Side-chain changes in a minibinder against a Listeria growth inhibitor

The target was the ppGpp-regulated growth inhibitor from Listeria.

Target sequence: MTSGNTELLRSGQIIMLNLSPTSGHRTCLVLSDQIPNSNMVSVAAITSTIRRFPLHIDLPEGLITSGQVLLEQNRMVDANARGFKIIEEVPLGVMDEAKDLLSILFDI

Starting binder: EKTYDVTVPDGDYSATVIVTVSDDGDTIRMHIILTDENGKTYEYDGIATKDPEGDPDFNYIKEVEFKSPEIEENREVLRYAIRLFLIVLSLFQ

In silico complex, binder last:
């Protein structure tokens, strides 16, 4: 049973998210602050394979995590139900780029 | 190999998309010619490859090559190019 004492996920965190018993874990960038009294967060997948696409963000040097954020592979997940580990937090520049690219995808 | 002709009602854009799918279904290649309301054409190639790090419901790693660099210089054209690629890709997922 999860109580209200659990730390909420925040935008800009890189987490290791449990996908399923058979699929293992996926590294994701948290795109939105977790809503109090809800376990739902918006995340984007991260991959180690580098491919040129307008909605991919190259992670900067010096992070624990390497590769690209795949903003077109965003989704809402119940992170607490799946299980997660916080790895690190990205520099604000990554989140600024993510906002700009998402505005292209969503026409806002 | 399949060819799609798409008309975008709101933007007055049209496109021809040539799609090739590998025998195992893991690679989807697209050649796209986008035409704006003035008759100007924009050409780009797209590739989607099944992500080995993805979940079991198929996640594709996407790649594009803008043969017409003007696509990246015009936010509206870029938006249509990205959305068209993703829409066509969704037909094969």
């Amino acid at each position: 049973m999860t109580s209200g004492n659990t730390e909420l996920l925040r935008s800009g965190q890189i987490i290791m998210l449990n996908l399923s018993p058979t699929s293992g874990h996926r590294t994701c960038l948290v795109l939105s602050d977790q809503i109090p009294n809800s376990n739902m967060v918006s995340v984007a997948a991260i991959t180690s394979t580098i491919r040129r696409f307008p909605l991919h963000i190259d992670l900067p040097e010096g992070l624990i995590t390497s590769g690209q954020v795949l903003l077109e592979q965003n989704r809402m997940v119940d992170a607490n139900a799946r299980g997660f580990k916080i790895i690190e937090e990205v520099p604000l520049g990554v989140m600024d780029e993510a906002k700009d690219l998402l505005s292209i995808l969503f026409d806002i | 190999e399949k060819t799609y002709d798409v008309t975008v009602p709101d933007g007055d854009y049209s496109a021809t998309v040539i799609v090739t799918v590998s025998d195992d279904g893991d690679t989807i290649r697209m050649h796209i010619i986008l035409t704006d309301e003035n008759g100007k054409t924009y050409e780009y190639d797209g590739i989607a490859t099944k992500d080995p790090e993805g979940d079991p419901d198929f996640n594709y790693i996407k790649e594009v090559e803008f043969k017409s660099p003007e696509i990246e210089e015009n936010r509206e054209v870029l938006r249509y190019a990205i959305r068209l690629f993703l829409i066509v890709l969704s037909l094969f997922q």

All structures and binding outcomes were predicted computationally, and none was measured.

1. With E65K + R75Q, the design ranked lower than the parent sequence. Binder R75 had formed a salt bridge with target D100, hydrogen-bonded to S103 and rested against I104, whereas the shorter, neutral glutamine only grazed I104. Binder K65 lost the glutamate's faint contact with target R52.

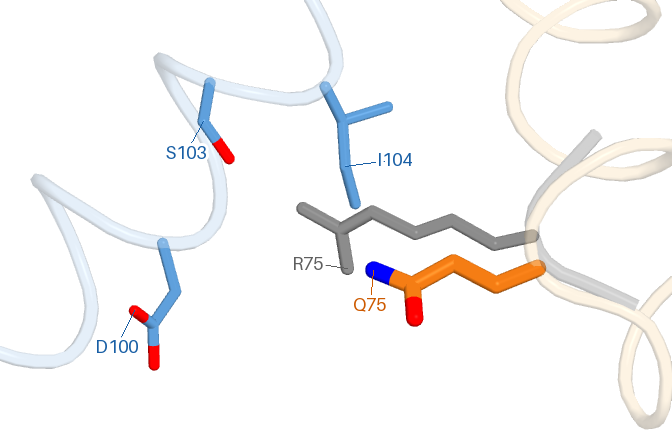
R75Q near target D100, S103 and I104, with the old side chain gray, the new one orange and target residues blue. The close-ups each come from a single predicted structure, whose polar contacts are dashed; the text follows the consensus of the predictions, so the two can differ.

2. E65M + R75H left the ranking about level, and the parent sequence stayed. Binder M65 found no stable partner, while H75 gave up the polar bonds but still lay against target I104. This suggested that covering I104 mattered more than pairing with D100.

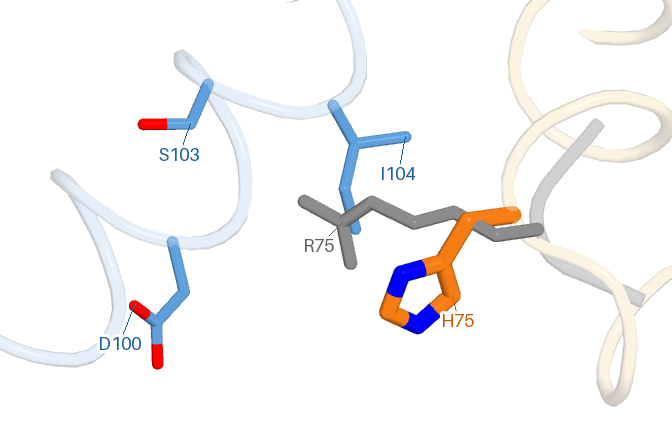
R75H near target D100, S103 and I104.

3. The binder carrying P56N + L78F ranked far lower and could not be placed reliably on the target. Its loop residue P56 had brushed target S23, and its helix residue L78 had rested on P54. Neither change could be blamed individually.

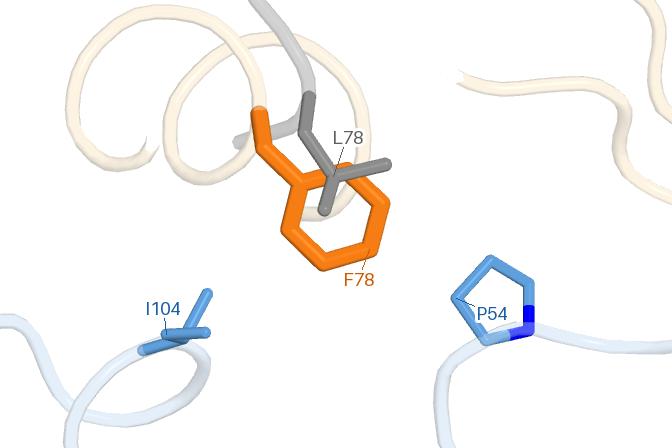
L78F beside target P54 and I104.

4. E53D + V64A ranked much like the parent sequence and was not adopted. Binder D53 lost the glutamate's hydrogen bonds to target R26 and S48. On the binder's strand, A64 kept the backbone pairing with target R52 and contact with F53, but no longer reached P54. A new salt bridge from binder D57 to target R75 may have compensated.

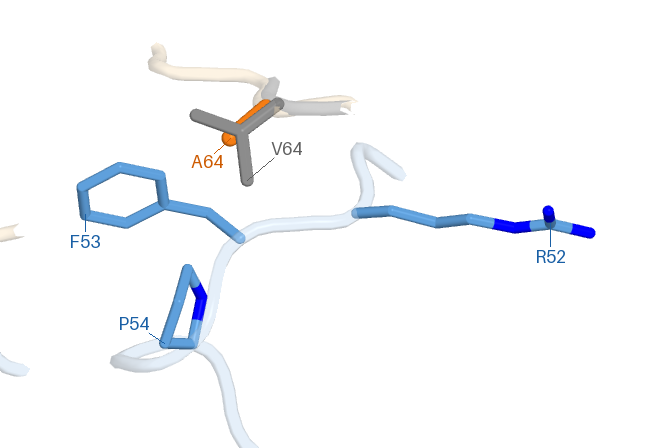
V64A beside target R52, F53 and P54.

5. After K62M + E72H, the ranking hardly moved, and the parent sequence remained. Binder M62 lay against target F53 and E72 as lysine had, but without the salt bridge, so that charge appeared dispensable. Binder H72 lost a marginal contact with target R52.

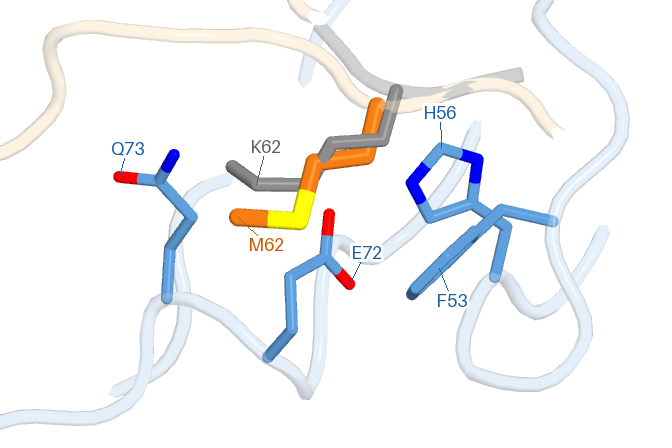
K62M among target F53, H56, E72 and Q73.

6. D51F + K62Y ranked higher and became the parent sequence. Binder F51 exchanged a salt bridge with target R26 for slight contact with T47, while Y62 covered target F53 and E72 without a charge pair. In the binder's loop, F58 settled against target R26, and D57 replaced D55 as the partner of target R75. The gain may have come from this rearrangement.

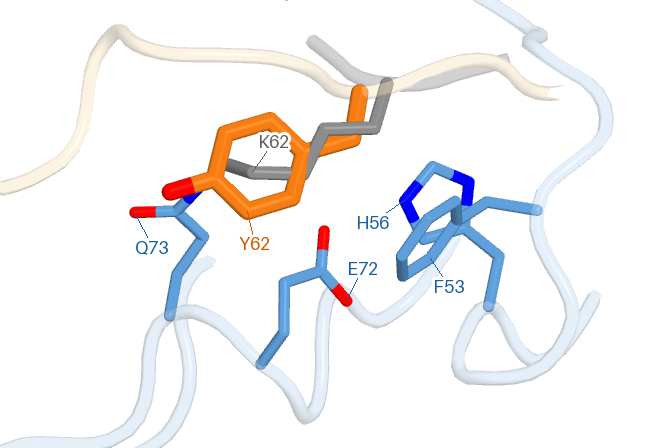
K62Y among target F53, H56, E72 and Q73.

7. The next round, F58W + N59A, ranked far lower. Binder position 59 had no stable contact either way, but W58 spread onto target L17, C28, V43 and A44, and the binder shifted. Its D57 lost the salt bridge to target R75, and its Y60 the backbone hydrogen bond to Q73. The larger ring probably fitted only by displacing its neighbours.

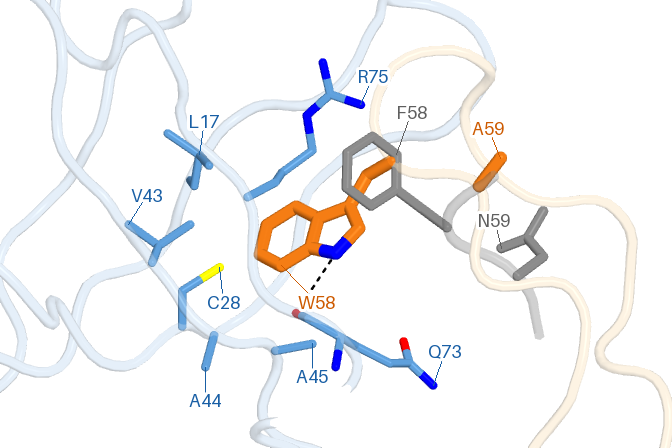
F58W + N59A near target L17, C28, V43, A45 and R75, with the old binder laid onto the new pose.

8. With Y62A + V64L, the design ranked higher, and both changes were carried forward. Binder A62 retained target F53 while releasing E72, and L64 preserved the backbone pairing with R52 and contact with F53 and P54. Leucine may have filled this nonpolar patch better, although a new backbone hydrogen bond from binder N59 to target Q73 could also have helped.

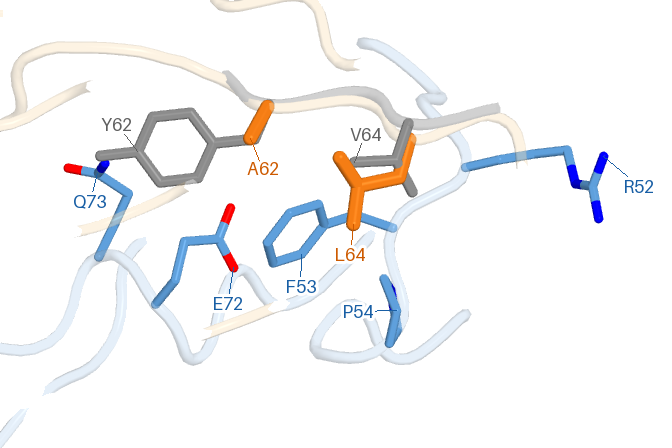
Y62A + V64L near target R52, F53, P54, E72 and Q73.

9. P52L + E63R ranked far lower, leaving no dependable model of the complex. Binder P52 had lacked a stable partner, but E63 had lain against target R51 and R52, forming a salt bridge with R51. Another arginine there would plausibly be repelled, though losing proline might also have disturbed the loop.

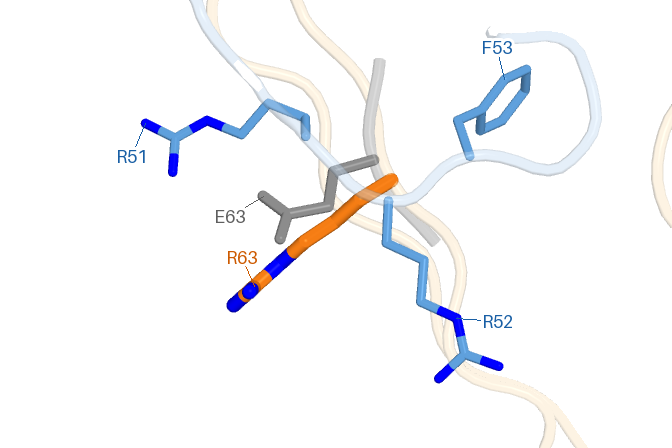
E63R beside target R51, R52 and F53.

10. A lower ranking followed F58E + R75A. Binder F58 had nestled among target R26, C28, A45, Q73 and R75, yet glutamate held none of them, despite the arginines. Binder A75 lost target S103 and I104. Either loss of buried surface could have accounted for the decline.

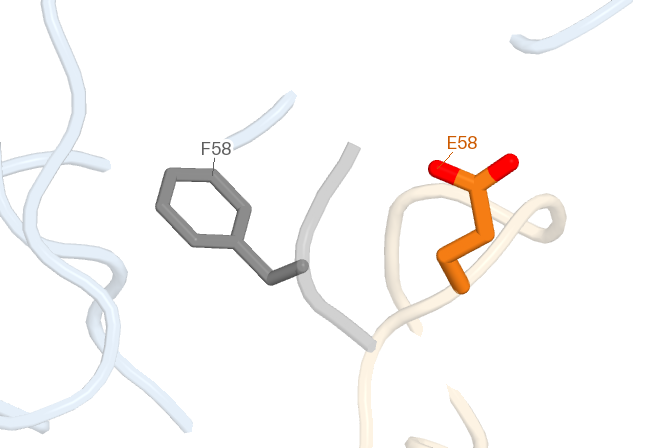
F58E, with the old binder laid onto the new pose and no target residue close enough to be drawn.

11. The design with P56T + E63I ranked far lower, and its placement was uncertain. Binder P56 had only skimmed target S23, whereas isoleucine at 63 removed the charge complementing target R51. The acid seemed the likelier loss, but it was not tested alone.

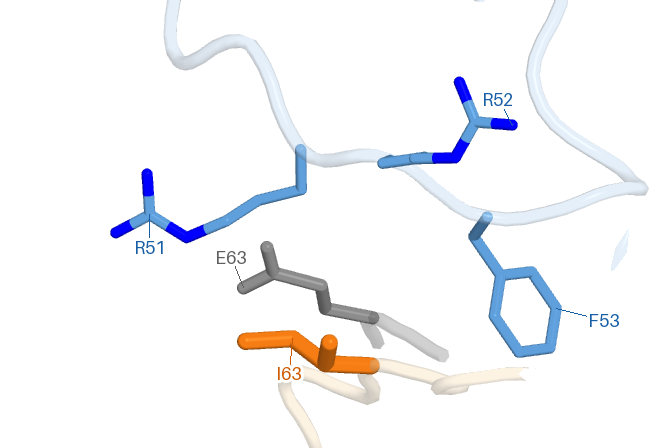
E63I beside target R51, R52 and F53.

12. N59Q + E63P ranked far lower, with no trustworthy binding arrangement. Binder N59 had hydrogen-bonded through its backbone to target Q73. Proline at 63 removed the salt bridge to target R51 and may have distorted the strand next to binder L64, which had paired with target R52.

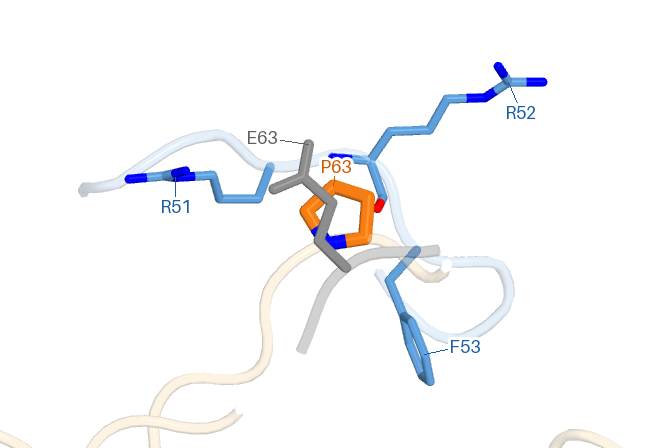
E63P beside target R51, R52 and F53.

13. F51D + L78Y ranked higher, giving a new parent sequence. Binder D51 gave up the ring's contacts with target A45, L70 and Q73 but regained the R26 salt bridge and hydrogen-bonded to T47. Binder E53 recovered hydrogen bonds to target R26 and S48, and Y78 spanned P54 and I104, where leucine had reached only P54. Since the opposite change at 51 had also accompanied a gain, tyrosine was a plausible but unproven contributor.

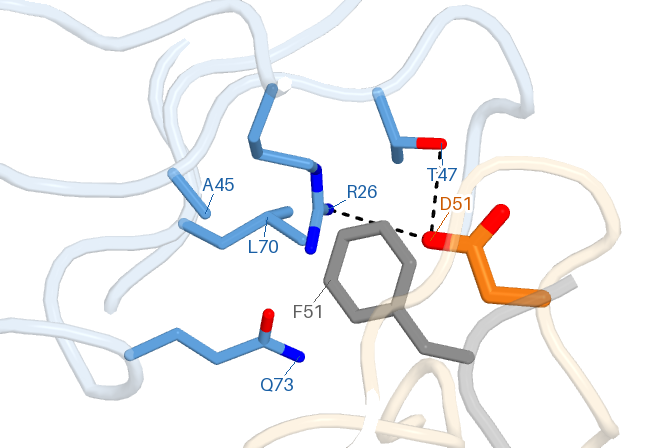
F51D among target R26, A45, T47, L70 and Q73.

14. With G54A + E63D, the binder ranked far lower. Its D63 still touched target R51 and gained a salt bridge to R52, while A54 grazed R26 as glycine had. The direct contacts did not explain the drop, although binder D55 lost its salt bridge to target R26, perhaps because alanine restricted the loop.

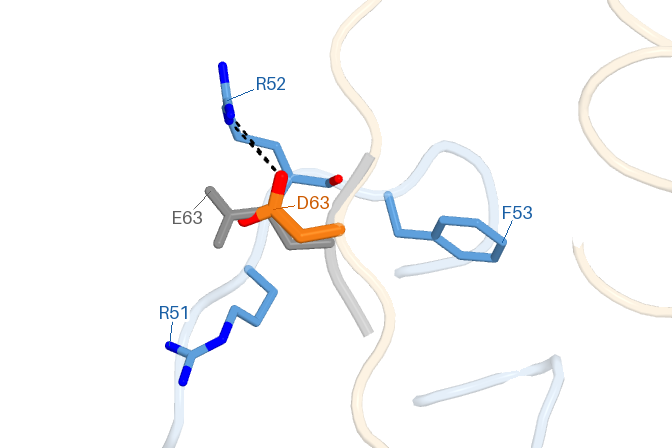
E63D beside target R51, R52 and F53.

15. P56D + V77L ranked about even with the parent sequence, which was retained. Binder D56 added a hydrogen bond to target S23, position 77 remained without a stable partner, and binder I82 lost contact with target L55. Proline at 56 was therefore not essential.

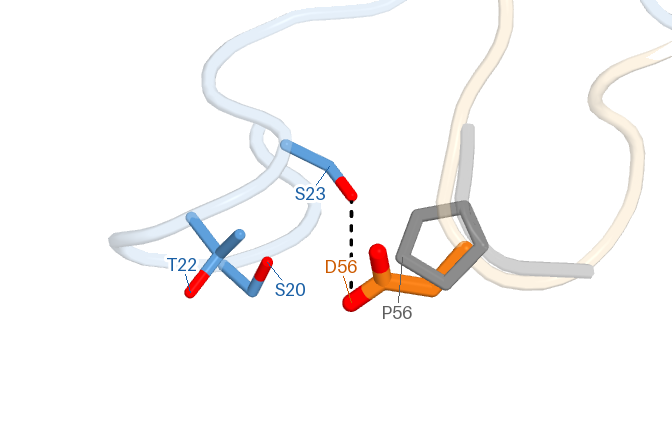
P56D near target S20, T22 and S23.

16. The combination E53D + P56D ranked far lower, although each change had appeared in a neutral round. Binder D53 lost the hydrogen bonds to target R26 and S48, D56 did not engage S23, and D55 lost its salt bridges to target R26 and R75. Together, the changes may have reshaped the acidic loop.

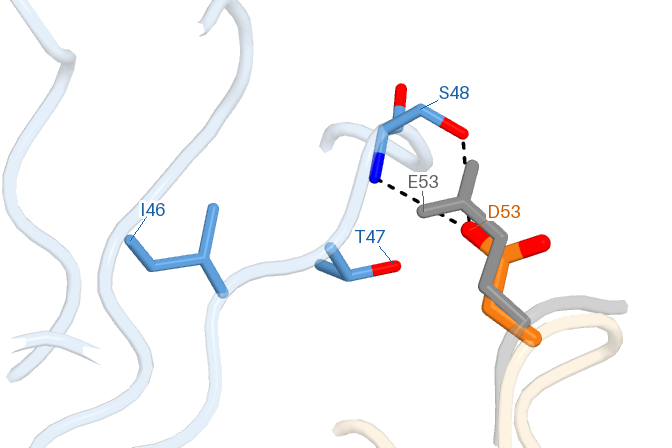
E53D beside target I46, T47 and S48.

17. A48M + E53D ranked lower than the parent sequence. Binder M48 made no stable contact, and here D53 preserved the hydrogen bonds to target R26 and S48. The cause was unclear, though binder T49 lost its hydrogen bond to target R51, and binder Y78 its contact with I104.

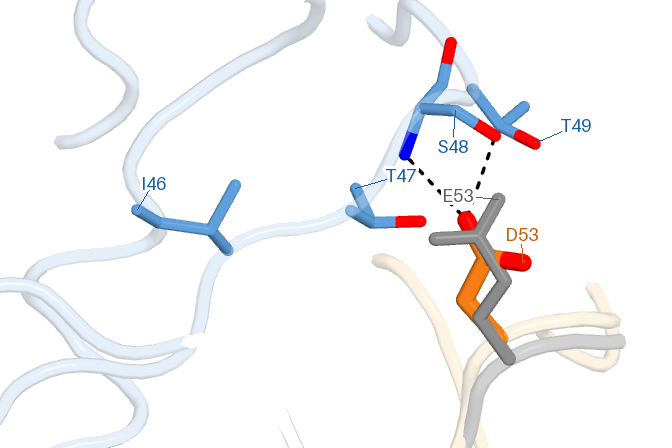
E53D beside target I46, T47, S48 and T49.

The best design came from round 13. It ranked far higher than the start, had a confidently predicted interface, and carried K62A + V64L + L78Y, with D51 restored.

Final binder: EKTYDVTVPDGDYSATVIVTVSDDGDTIRMHIILTDENGKTYEYDGIATKDPEGDPDFNYIAELEFKSPEIEENREVYRYAIRLFLIVLSLFQ

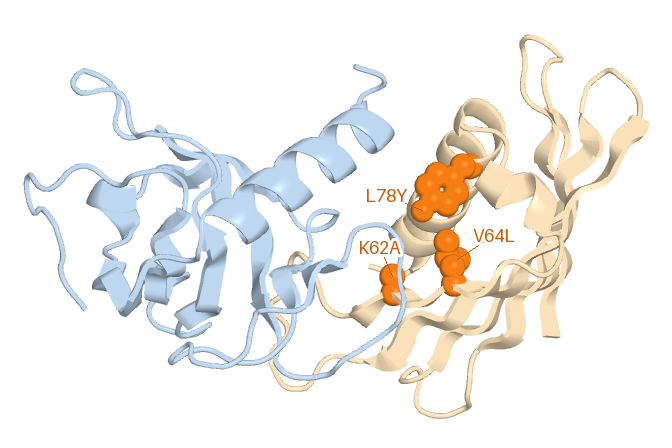
The final complex, with the target pale blue, the binder pale orange and side chains differing from the start as orange spheres.

The predictions favored nonpolar cover for target F53, P54 and L55, supplied by binder L64, F66, Y78, I82, F85 and L86, with alanine sufficient at 62. Backbone hydrogen bonds from binder positions 60 and 64 to target Q73 and R52 held the strand. On the helix, the preferred arrangement placed binder R75 and Y78 against target I104 and paired binder R79 with D107.

Target R26 and R75 were best matched in the models by an acidic binder loop containing D51, E53, D55 and D57, with phenylalanine at 58 and with E63 facing target R51. Because changes came in pairs, individual effects remained uncertain. The predictions nevertheless argued against replacing binder E63, putting tryptophan or glutamate at 58, shortening E53, or losing contact with target I104 at binder position 75.